The target was the GH11 domain of endo-1,4-beta-xylanase B from Phanerodontia chrysosporium.

Target sequence: QSTPAGTGTNNGYFYSFWTDGGGSVTYNNGPAGEYSVTWSNADNFVAGKGWNPGSAQAISFTANYQPNGNSYLSVYGWSTNPLVEYYILEDFGTYNPAVSLTHKGTLTSDGATYDVYEGTRVNEPSIQGTATFNQYWSIRSSKRSSGTVTTANHFAAWKQLGLPLGTFNYQIVATEGYQSSGSSTVTVN

Starting minibinder: QVLTPEQWKERDDAAAIKLYNKIKKEGYDSLTEQEQNRFFFLSRVSERPGEMSPEVRELFKEVKKLV

This is the structural model for those sequences.
């Protein structure tokens, strides 16, 4: 049975399922830290399980990630003051967002090099409604659908590059789709 | 089943026209939260060359001024 769009708690994990209503997107909370999502010709959605508030914790995940088109698999979250949407991008479909972002530097973490980028959203949806805010991205040099993300390393590197986070809001291991189809089953440990 | 680029364009055009008509008739505040999210998504699409037909893009530009 599908979980409606919104936020909540399932099996002790925070979850968030946001969709703009385009196409068909079905999100299901599973056992423990598992969730699944299937989408067909979706416009934009972001969904997953994790924590609210987030922290500079190490996050382990495994996924059966099957995108068909533009999609991201990431540690995804928000901070306030400043309002920031952040991504630690572990896997993606047909579109690498780096092409539209400003490169800021690199870091090595969890056995891989990540490139760090900053983006900006103007009058876009956020956890505070329609707002203008910056995005911080770490993009892994090679795709993976399982592993451990030591978020403290990313947050520290971002701060050194002039990209500080504010107060942690939620932090999830998310599947995102953008004008695409696919399926994803993710377990957060 | 993945839509072709032309099918995506047709779907984006249709969604833009529907929102245009509702905003013109009932105002932006009549939109549900999800409809407002669709509006912002289509606003990004309308900014990119070739992703929305020219005539639909002009209608959408007009309604964006009302928001």
């Amino acid at each position: 049975q599908s979980t409606p769009a919104g936020t909540g708690t399932n099996n002790g994990y925070f979850y968030s399922f946001w969709t703009d209503g385009g196409g068909s997107v079905t999100y299901n909370n599973g056992p423990a830290g598992e969730y699944s999502v299937t989408w067909s010709n979706a416009d934009n959605f972001v969904a997953g399980k994790g924590w609210n508030p987030g922290s500079a914790q190490a996050i382990s995940f495994t996924a059966n990630y099957q995108p068909n088109g533009n999609s991201y698999l990431s540690v995804y979250g928000w901070s306030t003051n400043p309002l920031v949407e952040y991504y630690i991008l572990e896997d993606f479909g047909t579109y690498n967002p780096a092409v539209s972002l400003t490169h800021k530097g690199t870091l090595t973490s969890d056995g891989a090099t990540y490139d760090v980028y900053e983006g900006t959203r103007v009058n876009e949806p956020s956890i505070q409604g329609t707002a203008t805010f910056n995005q911080y991205w770490s993009i892994r040099s090679s795709k993976r659908s399982s592993g451990t993300v030591t978020t403290a390393n990313h947050f520290a590197a971002w701060k050194q590059l002039g990209l500080p986070l504010g107060t942690f809001n939620y932090q999830i291991v998310a599947t995102e789709g953008y004008q695409s189809s696919g399926s994803s089953t993710v377990t957060v440990n | 089943q993945v839509l072709t680029p032309e099918q995506w364009k047709e779907r984006d055009d249709a969604a833009a026209i529907k929102l245009y008509n509702k905003i013109k008739k009932e105002g932006y505040d009549s939109l549900t939260e999800q409809e407002q999210n669709r509006f912002f998504f289509l606003s990004r699409v309308s900014e990119r060359p070739g992703e929305m037909s020219p005539e639909v893009r002009e209608l959408f530009k007009e309604v964006k001024k009302l928001v």

All structures and binding effects described here were predicted, not measured.

## Design 1: R38H and R48D

Binder R38, in helix 2, lay against target D20 and G22 and formed a salt bridge with D43. The binder's loop residue R48 hydrogen-bonded to target Y178. With R38H and R48D, predicted affinity rose above that of the start, and both were kept.

H38 still touched target D20 and hydrogen-bonded to D43, while D48 had no lasting partner. These contacts did not explain the gain.

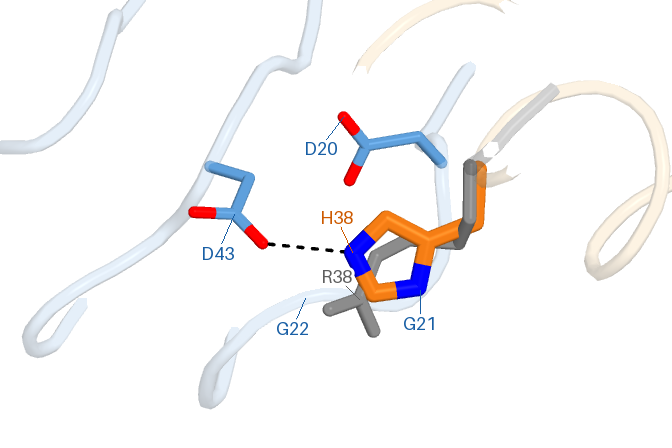
R38H beside target D20, G22 and D43, with the old side chain gray, the new one orange and target residues blue. The close-ups each come from a single predicted structure, whose polar contacts are dashed; the text goes by what most predictions agree on, which may be fewer bonds.

## Design 2: D12N, H38R and D48R

This design restored both arginines and neutralized D12 in helix 1, which hydrogen-bonded to target Q179 but sat near the acidic D43. The modelled hold on the target tightened slightly, making this the best design so far.

R38 regained its salt bridge, R48 found no steady contact, and N12 kept the bond to target Q179. Only D12N now differed from the start, so the net gain probably came from removing charge repulsion while preserving a hydrogen bond.

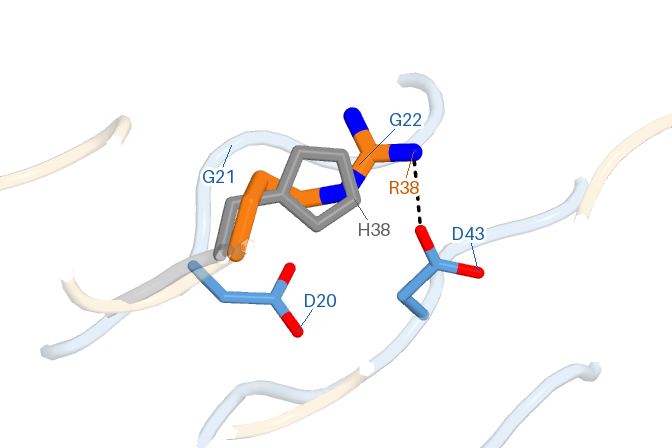
H38R beside target D20, G22 and D43.

## Design 3: K9P and D13N

Neither K9 nor D13, both in helix 1, consistently touched the target. As a result of K9P and D13N, computed affinity increased, and both were carried forward.

The new residues also stayed off the interface, but binder L3 gained a backbone hydrogen bond to target N41. The pair may have adjusted how the N-terminus lay, though neither substitution was tested alone.

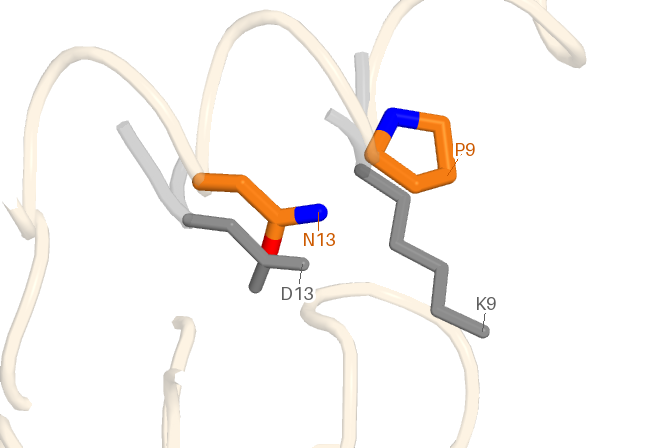
K9P and D13N, with no target residue close enough to draw.

## Design 4: W8H and N37I

W8 in helix 1 rested on target N41 and Q179, and N37 in helix 2 on target W18 and D20. Together, W8H and N37I severely impaired predicted binding and were dropped.

No reliable pose emerged. Histidine may have been too small to replace the tryptophan ring, but its effect could not be separated from that of N37I.

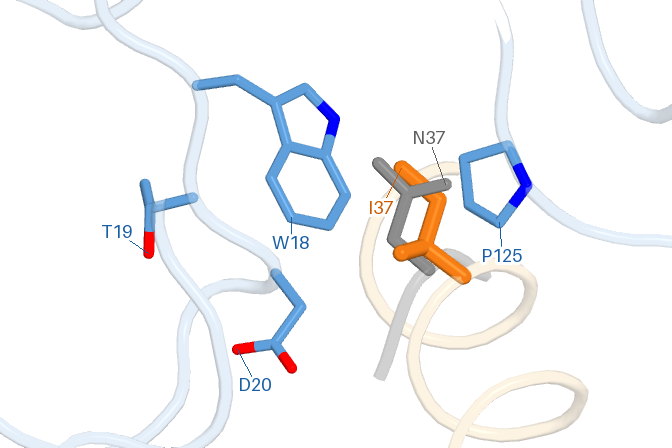
N37I near target W18, D20 and P125.

## Design 5: W8Y

W8Y alone placed a different aromatic ring where tryptophan had met target N41 and Q179. In silico, it lowered affinity sharply, so W8 stayed.

Y8 touched the same residues and added a hydrogen bond to the backbone of target S180. Elsewhere, binder R11 and Q34 gained contacts, while R38 lost target G22. These shifts hardly accounted for so large a loss; perhaps the broader indole surface mattered more than extra hydrogen bonds.

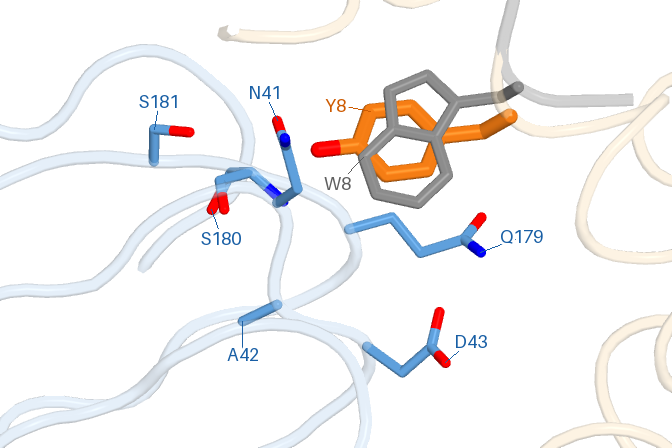
W8Y among target N41, Q179 and S180.

## Design 6: L3S

L3, in the binder's N-terminal loop, met target N41 through both packing and a backbone hydrogen bond. L3S greatly compromised predicted affinity and was discarded.

The binder could no longer be placed with confidence. Serine can offer the same backbone bond, which suggested that leucine's nonpolar bulk helped seat this loop.

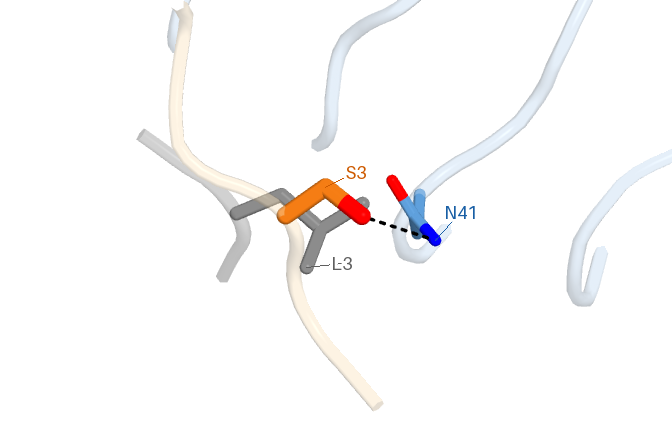
L3S next to target N41.

## Design 7: R11K and N37F

R11 in helix 1 hydrogen-bonded to the backbone of target N41 and paired with D43, while binder N37 lay on target W18 and D20. Relative to the best design so far, R11K with N37F lowered modelled affinity, and neither was kept.

K11 and F37 both retained those interactions, and binder W8 even gained some, so the contacts left the loss unexplained.

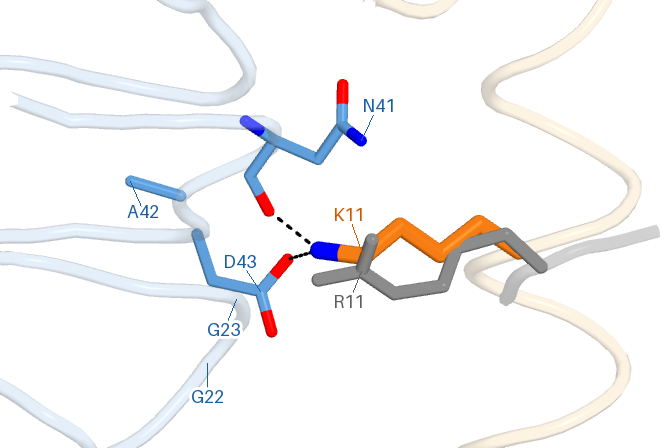
R11K near target N41, A42 and D43.

## Design 8: W8Y, R11Q and R38K

These substitutions replaced the tryptophan over target N41 and Q179 along with both arginines that paired with target D43. The binder's predicted hold loosened drastically, and the design was set aside.

There was no dependable pose to inspect. W8Y had already been costly alone, and uncharged glutamine could not supply R11's salt bridge, but the individual contributions remained unknown.

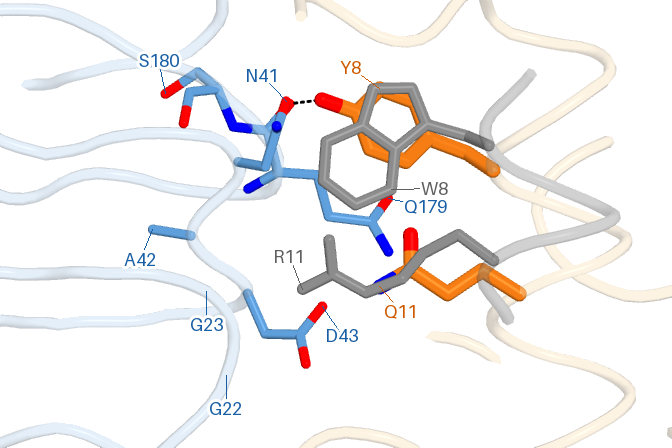
W8Y and R11Q near target N41, D43 and Q179.

## Design 9: W8L, R11Q and R38H

The same binder positions, facing target N41, Q179 and D43, now received leucine, glutamine and histidine. Computed affinity decreased steeply, and none was retained.

The binding geometry was again uncertain. Removing both the aromatic ring and the positive charge around target D43 was a plausible cause.

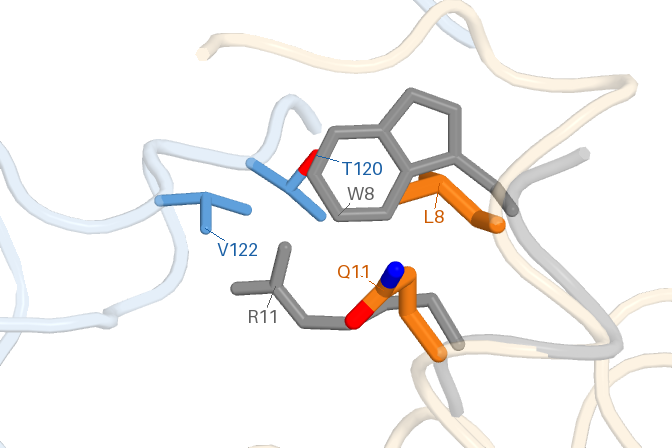
W8L and R11Q near target T120 and V122, with the old binder laid onto the new pose.

## Design 10: F40R and V63I

F40 in helix 2 leaned on target P125, whereas V63 in helix 3 had no regular target contact. F40R with V63I badly impaired predicted binding, and both were dropped.

The model settled on no trustworthy arrangement. A charged arginine may have suited the nonpolar proline surface poorly, although V63I could also have disturbed the binder's own packing.

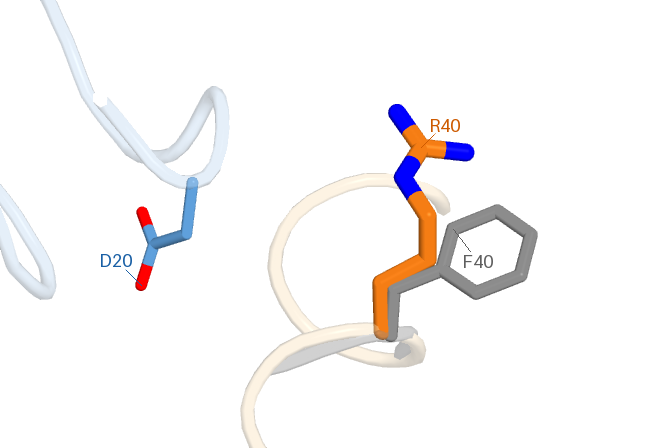
F40R near target D20, with the old binder laid onto the new pose.

## Design 11: E51A

E51, in a binder loop, only grazed target Q179. In silico, E51A raised affinity, giving a new best design so far.

A51 itself stayed clear of the target, but binder R48 gained a hydrogen bond to target Q179, and binder Q34 settled against target T19 and D20. Removing the nearby carboxylate may have freed R48 to engage the target.

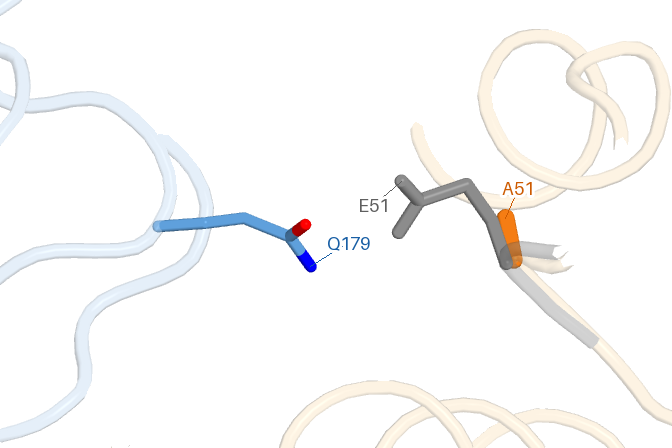
E51A near target Q179.

## Design 12: W8V and Q34Y

Q34 in helix 2 now lay along target T19, D20 and G21, and binder W8 still covered target N41 and Q179. W8V with Q34Y heavily compromised expected affinity, and neither was adopted.

No pose was convincing. The loss matched the other designs that shrank position 8, so it said little about tyrosine at position 34.

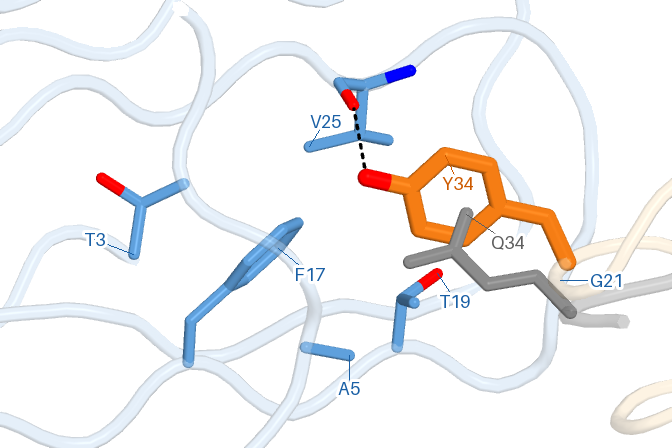
Q34Y near target F17, T19 and G21, with the old binder laid onto the new pose.

## Design 13: W8Y, N12D and K64L

Binder W8 and N12 both contacted target Q179, while K64 in helix 3 was off the interface. With W8Y, N12D and K64L, predicted affinity fell below that of the best design so far, which remained unchanged.

Y8 hydrogen-bonded to the backbone of target Q179 and S180 but no longer rested on N41. Binder D12 kept its hydrogen bond while returning negative charge beside target D43. Both changes fitted the earlier evidence for W8 and N12, though it was unclear why the loss was milder than with W8Y alone.

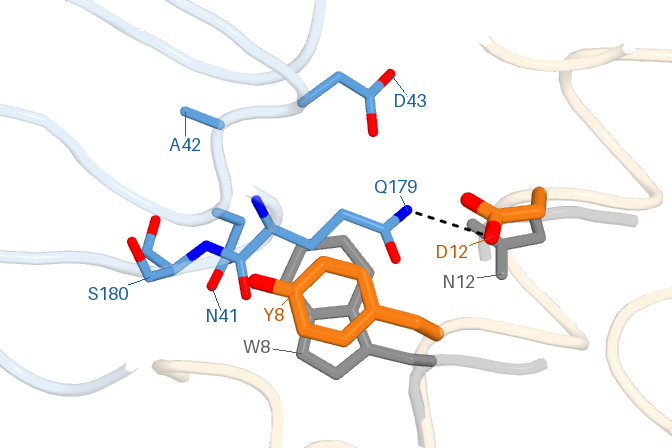
W8Y and N12D near target N41, D43, Q179 and S180.

## Design 14: N37F

N37F was now tested alone at the position facing target W18 and D20. The modelled hold stayed about the same, and N37 was retained.

F37 kept both neighbors and reached target P125, but the binder lost the Q34 contact with target T19 and the R48 bond to target Q179. Gains and losses may have cancelled. This also pointed to R11K as the likelier liability in design 7, although that design lacked E51A.

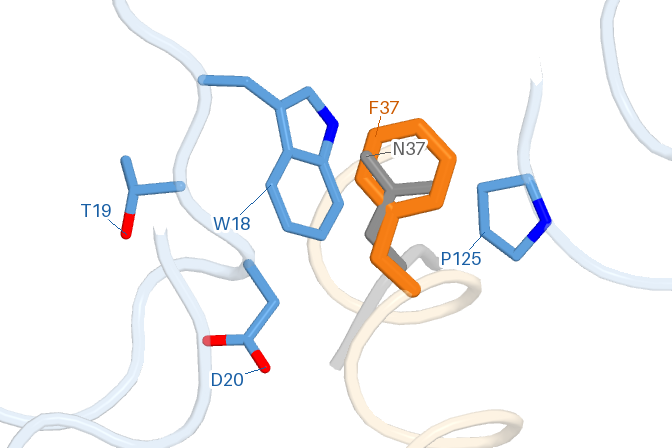
N37F beside target W18, D20 and P125.

## Design 15: F40L

In the best design so far, binder F40 no longer had a persistent target contact. As a result of F40L, predicted affinity decreased, so phenylalanine stayed.

L40 touched target T130, and binder R48 switched from target Q179 to Y178. The contacts gave no clear reason for the loss, but the aromatic ring may have helped position helix 2.

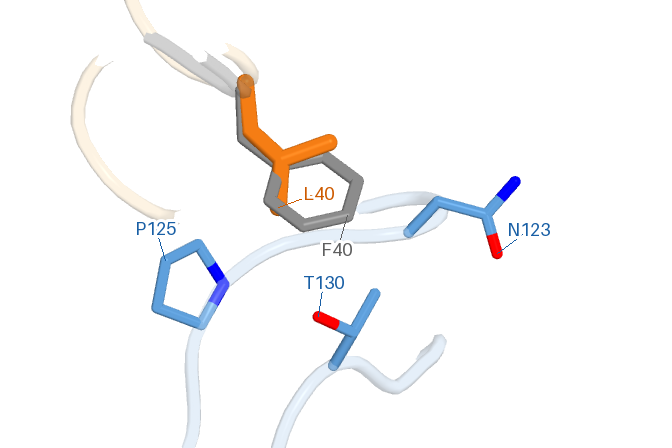
F40L near target N123, P125 and T130.

## Design 16: L3H and F40Y

L3H changed the leucine lying on target N41, and F40Y added a hydroxyl to a ring with no steady partner. The pair strongly impaired modelled binding and was rejected.

H3 moved to target Y178 and Q179, and binder Q1 left target N41 for N44 and E176. Y40 touched target P125 and hydrogen-bonded to T130. Displacement of the N-terminus was a plausible cause, consistent with L3S, but F40Y could have contributed.

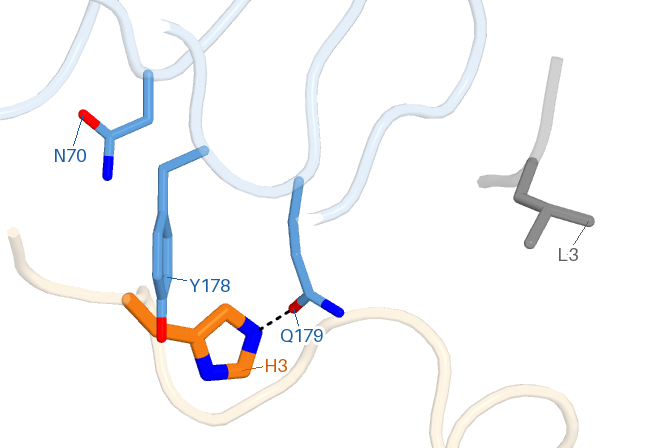
L3H near target N70, Y178 and Q179, with the old binder laid onto the new pose.

## The final design and what the predictions favored

Design 11 was the best overall, carrying K9P, D12N, D13N and E51A. It was predicted to bind far better than the start, with a confidently modelled interface.

Final sequence: QVLTPEQWPERNNAAAIKLYNKIKKEGYDSLTEQEQNRFFFLSRVSERPGAMSPEVRELFKEVKKLV

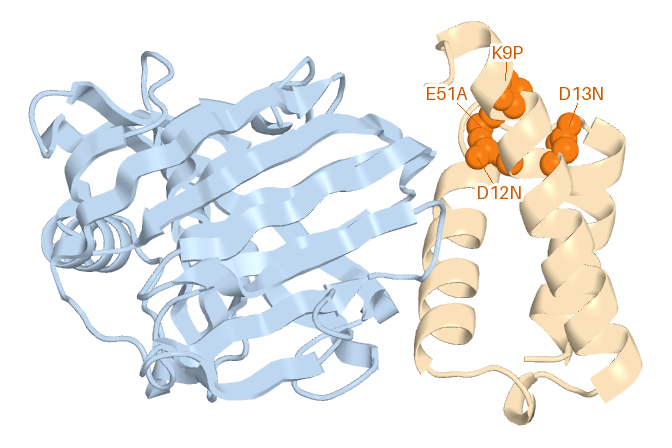
The final complex, with the target pale blue, the binder pale orange and side chains that differ from the start as orange spheres.

The predictions favored a binder that covered target N41 and Q179 with a nonpolar leucine at position 3 and a broad tryptophan at position 8. Around target D43, the best arrangement had arginines at binder positions 11 and 38 and a neutral amide at 12, although histidine at 38 was tolerated alongside R48D. Phenylalanine was preferred at position 40, while 37 accepted asparagine or phenylalanine. Binder F41, against target D43, N44, Y178 and Q179, and binder R44, paired with target E124, also formed part of the interface but were never varied.

The retained gains came from substitutions around these anchors, mostly ones that removed acidic side chains. The predictions argued against a smaller residue at position 8, a polar one at 3 and an acid at 12 or 51, and against treating added contacts as sufficient evidence of a better binder.